Designing a nanobody against the ribonuclease P protein

Target, the ribonuclease P protein component from Gammaproteobacteria: MCQSSFSKRKRLITPSQYSRVFGEPVKFYQPGFMVLCRKNTENTPRLGLAISKKKLRLAVDRNRIKRLARESFRTQLHGNSVDIVLLARNPIINMDNTQILKQLNWLWRKINQQEW

Starting nanobody: QVQLQESGGGLVQAGGSLRLSCAASGNSDIPDNMGWYRQAPGKERELVASITRGGSTYYADSVKGRFTISRDNAKNTVYLQMNSLKPEDTAVYYCAAVLAENPYLIIFYPPAIDYWGQGTQVTVSS

In silico complex, binder last:
């Protein structure tokens, strides 16, 4: 249960943490999302969110996507030493929660299957 | 929609200075992050400097101490003061903007950038 919390330790929060991932990412795609991933040395997966207002203009929609991403990350990703940046893609605005979670869970499964 | 208009490029002697401007227009939202990329002949586009709405800055190592980025939020304009120019600074300079809410995400990943300017040529001669 403690491994499922979204603590500060499981978040990307500095510009250097983000830029490191952007330098040499392993990429996975879904219609509404892209993840950029890079091995870390922290013994935990860490998540950063880069949800553009251009992709999702309404704050309520961005907050919904962020909540679903954080919750599914907390519950589905353990053990791997990987930093992850999640980006939204068109056409995410018209997807309901079920479609969003299906895509997110697929991405988390691919990350869990990757050798890091 | 946001349009980015660069100005201030040109030809300058090594050791000289130029000031680039980039005005953002076409919507009521101030871009959260703005910055400058450059692309030299035969090279990939690289981030030079960026600045958040709150004033936090980033500089590439190759320009630290020589270039200064600033922004005027009231005019929705970002500036790049380029001092002590070298021939290696010769490139097309592009303004870039990101509307992301993450204050720590400076525009480091070109496919994720929301808006690009048309580019302005900077040429630094002998």

The site on the target had two chemical characters. A largely nonpolar patch included Pro15, Tyr18 and Phe22 on a helix and Leu36 on a strand. A polar, basic region included Ser52, Lys53 and Lys54 in a loop and Lys66 on a helix. The nanobody met both mainly through CDR3, with Asp32 of CDR1 adding a salt bridge to target Lys53. Numbering here is sequential along each chain and follows no antibody scheme.

All structures and outcomes were computational predictions, and none was measured in an experiment. Each variant was made from, and compared with, the best design so far, called the parent.

1. The swaps V98T and L99Q together were predicted to be very helpful. Binder position 98 had no steady target contact with either residue, and position 99 kept its backbone-to-backbone hydrogen bond with target Lys53. The changes lay elsewhere: binder Ala100, Asn102 and Tyr109 gained packing against target Ser52, Ala50 and Met34, respectively. Meanwhile, binder Glu101 lost its salt bridge to target Arg62, and Tyr109 its hydrogen bond to target Lys27. The more polar pair may have let CDR3 settle differently, but neither swap could be credited alone. This variant became the parent.

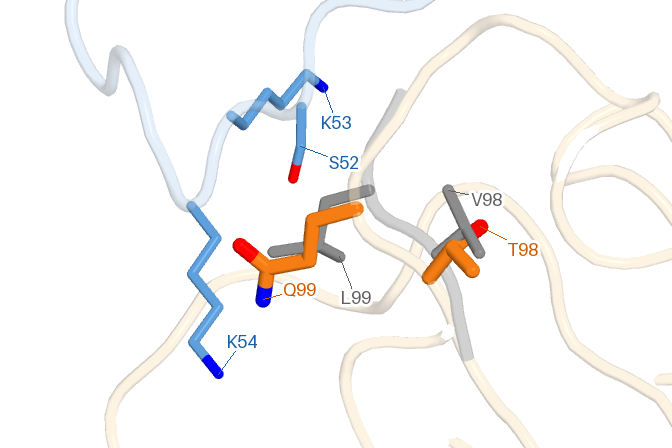
V98T and L99Q near target Ser52, Lys53 and Lys54, with old side chains in gray, new ones in orange and target residues in blue. Each close-up shows one of several predicted models, with close polar atoms joined by dashes; the text goes by what most predictions agree on, which may be fewer bonds.

2. Q99D with L105W was predicted to be very harmful. In the parent, binder Gln99 bonded to the backbone of target Lys53, and Leu105 rested against target Phe22 and Ala50. The variant could not be placed reliably on the target. Tryptophan may have been too bulky for the leucine's space, although its effect was not separated from that of the new charge at 99.

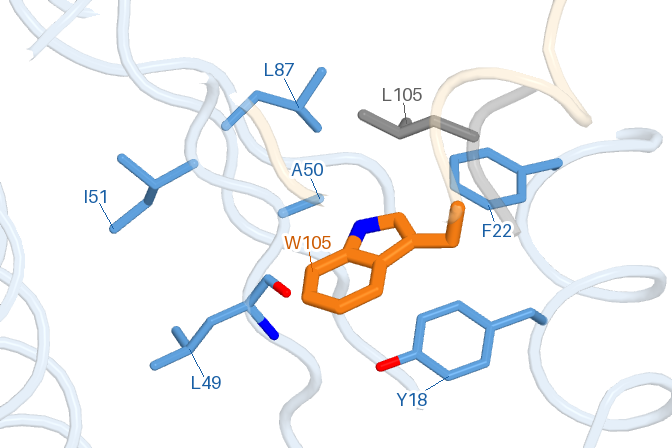
L105W laid onto the parent's pose, among target Tyr18, Phe22, Ala50 and Leu87.

3. D114S alone was predicted to be harmful. Binder Asp114 had hydrogen-bonded to target Ser52 and lain against target Lys54. Serine lost that bond and only grazed the lysine, while binder Tyr109 lost contact with target Met34. The reach and negative charge of aspartate probably suited this basic loop better than a short, neutral side chain, and the parent was kept.

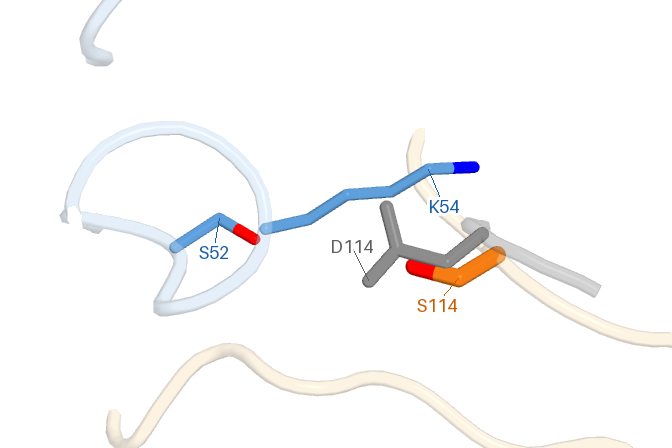
D114S beside target Ser52 and Lys54.

4. Combining E101N, Y109K and Y115R was predicted to be very harmful. In the parent, Glu101 formed a salt bridge with target Lys66, Tyr109 lay against target Phe22, Met34, Leu36 and Leu87, and Tyr115 against target Lys54. No dependable binding arrangement emerged for the variant. Removing an acid and exchanging two rings for positive side chains plausibly suited neither the basic region nor the nonpolar patch.

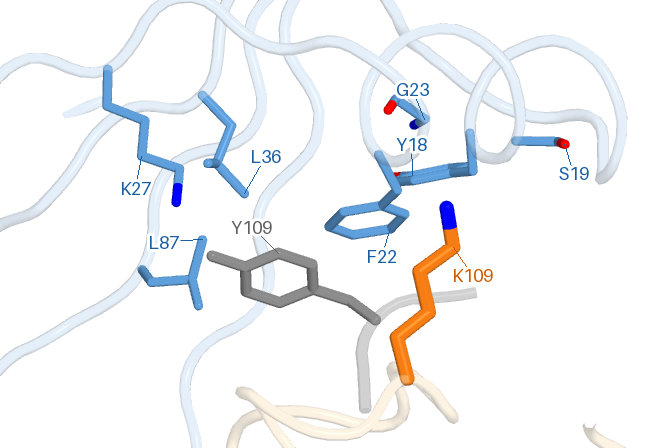
Y109K laid onto the parent's pose, near target Phe22, Lys27, Leu36 and Leu87.

5. The single swap E101Y was predicted to be very harmful. It removed the binder carboxylate that had paired with target Lys66, and the position of the nanobody became uncertain. The loss of that charge pair, the bulk of the new ring, or both could have been responsible. Glu101 stayed.

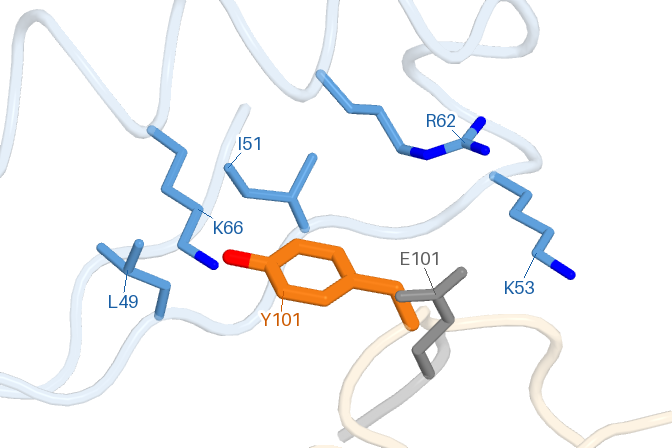
E101Y near target Lys53, Arg62 and Lys66.

6. S28F, Y58N and L105V were together predicted to be helpful. Binder positions 28 in CDR1 and 58 in CDR2 made no lasting target contact before or after. Val105 only brushed target Phe22 and Ala50, where leucine had made fuller contact, and binder Tyr109 lost its contact with target Met34. These contacts did not explain the gain. All three swaps were carried into the new parent.

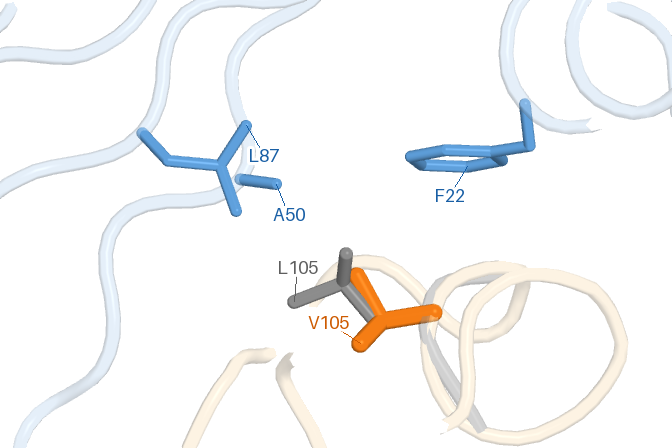
L105V beside target Phe22, Ala50 and Leu87.

7. The set D32N, F108I and Y115W was predicted to be very harmful. In the parent, Asp32 paired with target Lys53, Phe108 covered target Pro15, Tyr18, Ser19 and Phe22, and Tyr115 leaned on target Lys54. The variant gave no trustworthy model of the complex. It had lost a charge, lost a flat ring against the helix and enlarged another ring, any of which might have mattered.

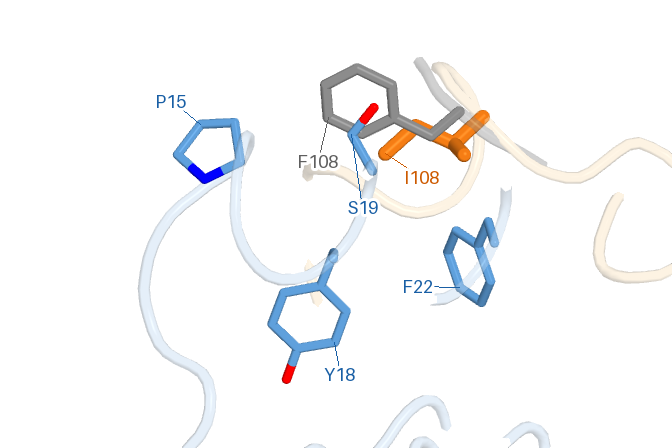
F108I beside target Pro15, Tyr18, Ser19 and Phe22.

8. A variant carrying Q99D, A100S and F108Y was predicted to be harmful. Binder Asp99 kept both the backbone hydrogen bond and the packing with target Lys53. Ser100 made only glancing contact with target Ala50, Ile51 and Ser52, whereas alanine had sat against Ser52. Tyr108 retained target Pro15, Ser19 and Phe22 but lost Tyr18, so looser packing at 100 or 108 was a possible cause. Because Asp99 was compatible with a defined complex here, Trp105 looked the likelier problem in variant 2.

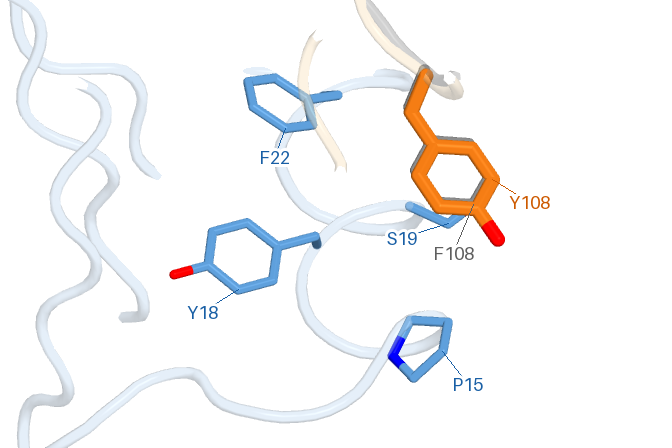
F108Y beside target Pro15, Tyr18, Ser19 and Phe22.

9. D32E and R53Y, as a pair, were predicted to be harmful. Binder Glu32 preserved the salt bridge to target Lys53 and added packing against it. Binder Arg53 had held a positive charge near that same lysine, while its tyrosine replacement made no steady contact. Relieving a repulsion while keeping a salt bridge looked favorable on paper, so the contacts left this result unexplained.

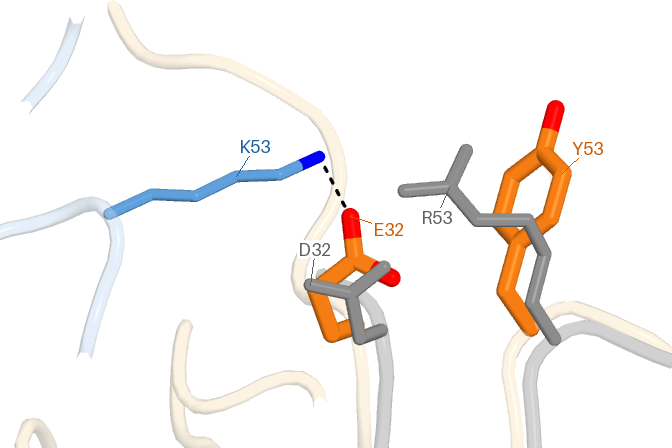
The binder swaps D32E and R53Y around target Lys53.

10. Y104F with Y115F was predicted to be harmful. Binder Phe104 still lay against target Thr14, Pro15 and Tyr18, and Phe115 against target Lys54, just as the tyrosines had. The result suggested that at least one of the two hydroxyl groups was useful, but the contacts showed neither which nor why. Both tyrosines were retained.

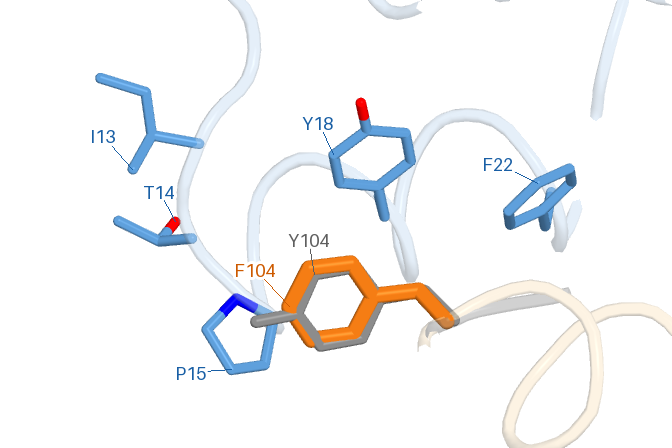
Y104F near target Thr14, Pro15 and Tyr18.

11. Together, N102G, Y104L and Y109S were predicted to be very harmful. The parent's Asn102 had hydrogen-bonded to target Tyr18 and the backbone of target Leu49, while nestling against Tyr18 and Ala50. Binder Tyr104 had covered target Thr14, Pro15 and Tyr18, and binder Tyr109 had covered target Phe22 and Leu36. The variant could not be positioned with confidence, perhaps because an amide and two rings were removed at once and glycine loosened the loop.

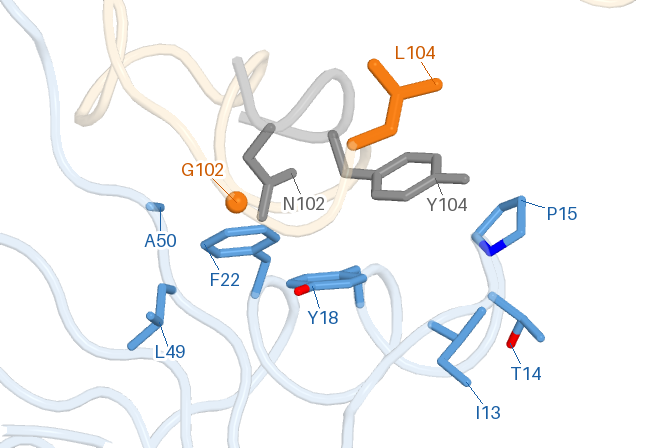
N102G and Y104L laid onto the parent's pose, near target Pro15, Tyr18, Leu49 and Ala50.

12. On its own, A100Q was predicted to be helpful. Binder Ala100 had rested against target Ser52, and glutamine kept that contact while also reaching target Ala50. The longer side chain probably covered more of the target loop, and no new hydrogen bond was seen. Gln100 was carried into the new parent.

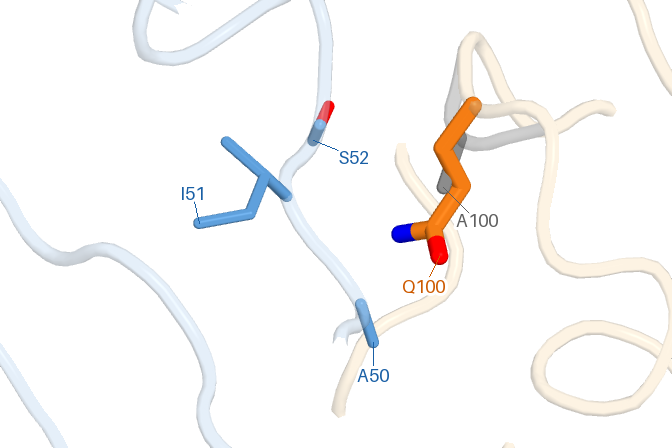
A100Q beside target Ala50, Ile51 and Ser52.

13. Y104N was predicted to be very harmful. Where the binder's tyrosine had lain against target Thr14, Pro15 and Tyr18, asparagine only skimmed these residues and Ile13. Binder Asn102 also lost its packing with target Tyr18 and Ala50, suggesting that the ring helped seat this neighbor. A salt bridge gained between binder Glu101 and target Arg62 did not make up the difference.

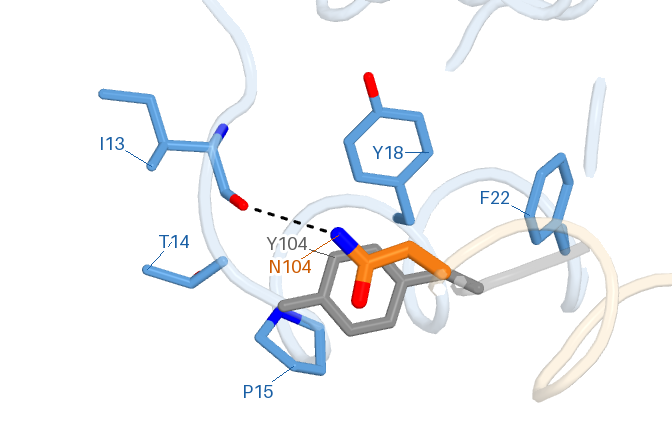
Y104N near target Ile13, Thr14, Pro15 and Tyr18.

14. Pairing Q100A with V105I was predicted to be harmful. Binder Ala100 gave up the contact with target Ala50. Ile105 made fuller contact with target Phe22 and Ala50 than valine had, and binder Tyr109 gained a hydrogen bond to target Lys27. Undoing the swap of variant 12 could by itself have explained the decline, so isoleucine was not shown to be at fault. The parent was kept.

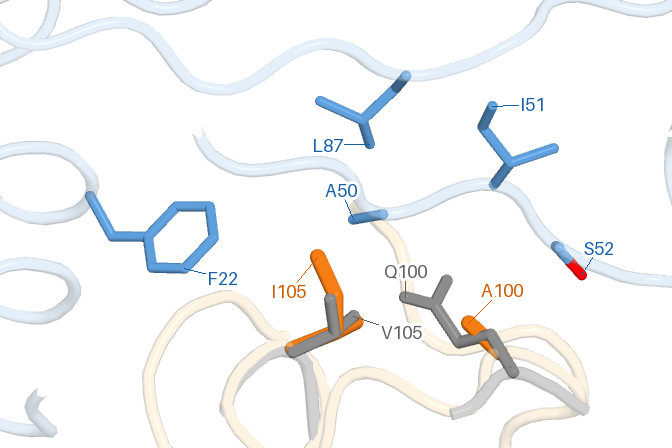
Q100A and V105I near target Phe22, Ala50 and Ser52.

15. The swap Y104A was predicted to be very harmful. Binder Ala104 kept contact with target Tyr18 but lost Thr14 and Pro15, and binder Asn102 lost its packing with target Ala50. A small nonpolar residue had now fared poorly here, as had a polar one, which pointed to the breadth of the tyrosine ring as the useful property.

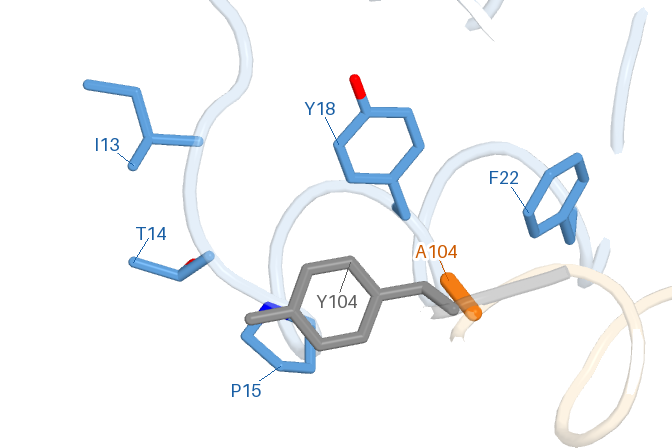
Y104A near target Thr14, Pro15 and Tyr18.

16. Y104F, F108K and Y109D in combination were predicted to be very harmful. The parent's three rings had together covered target Thr14, Pro15, Tyr18, Ser19, Phe22 and Leu36, and the variant had no reliable placement. Phe104 had preserved its contacts in variant 10, so the likelier cause was the introduction of two charged side chains against a largely nonpolar surface.

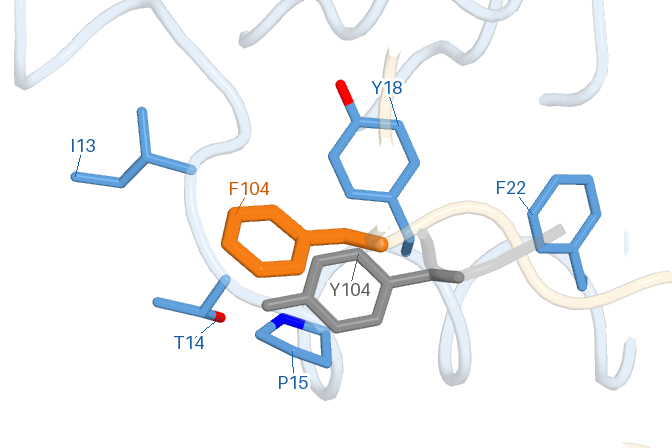
Y104F near target Thr14, Pro15, Tyr18 and Phe22.

The best design overall was variant 12, which carried S28F, Y58N, V98T, L99Q, A100Q and L105V and was predicted to be a large improvement on the start.

Final nanobody: QVQLQESGGGLVQAGGSLRLSCAASGNFDIPDNMGWYRQAPGKERELVASITRGGSTNYADSVKGRFTISRDNAKNTVYLQMNSLKPEDTAVYYCAATQQENPYVIIFYPPAIDYWGQGTQVTVSS

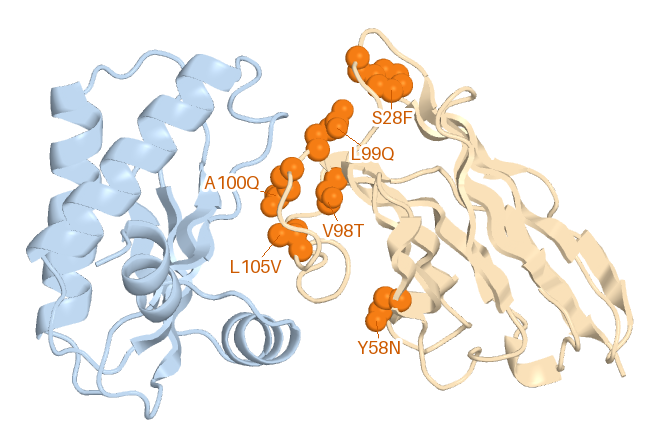
The whole final complex, with the target in pale blue, the binder in pale orange and side chains that differ from the start as orange spheres.

Against the target's nonpolar patch, the predictions favored aromatic side chains at binder positions 104, 108 and 109. The evidence was clearest for Tyr104, where two single swaps were each very harmful. Phe108, Tyr109 and the hydrogen-bonding Asn102 were supported only by their contacts and by combined swaps.

Against the basic region, the predictions favored acidic binder residues: Glu101 facing target Lys66 and Asp114 facing target Ser52 and Lys54. They also preferred glutamine to alanine at binder position 100, beside target Ala50 and Ser52. With less certainty, they supported binder Asp32 and the backbone of Gln99 at target Lys53, binder Tyr115 at target Lys54, and a modest aliphatic side chain at 105. The changes to avoid were shrinking the ring at 104, removing the interface acids, and probably placing charges at 108 and 109 or great bulk at 105.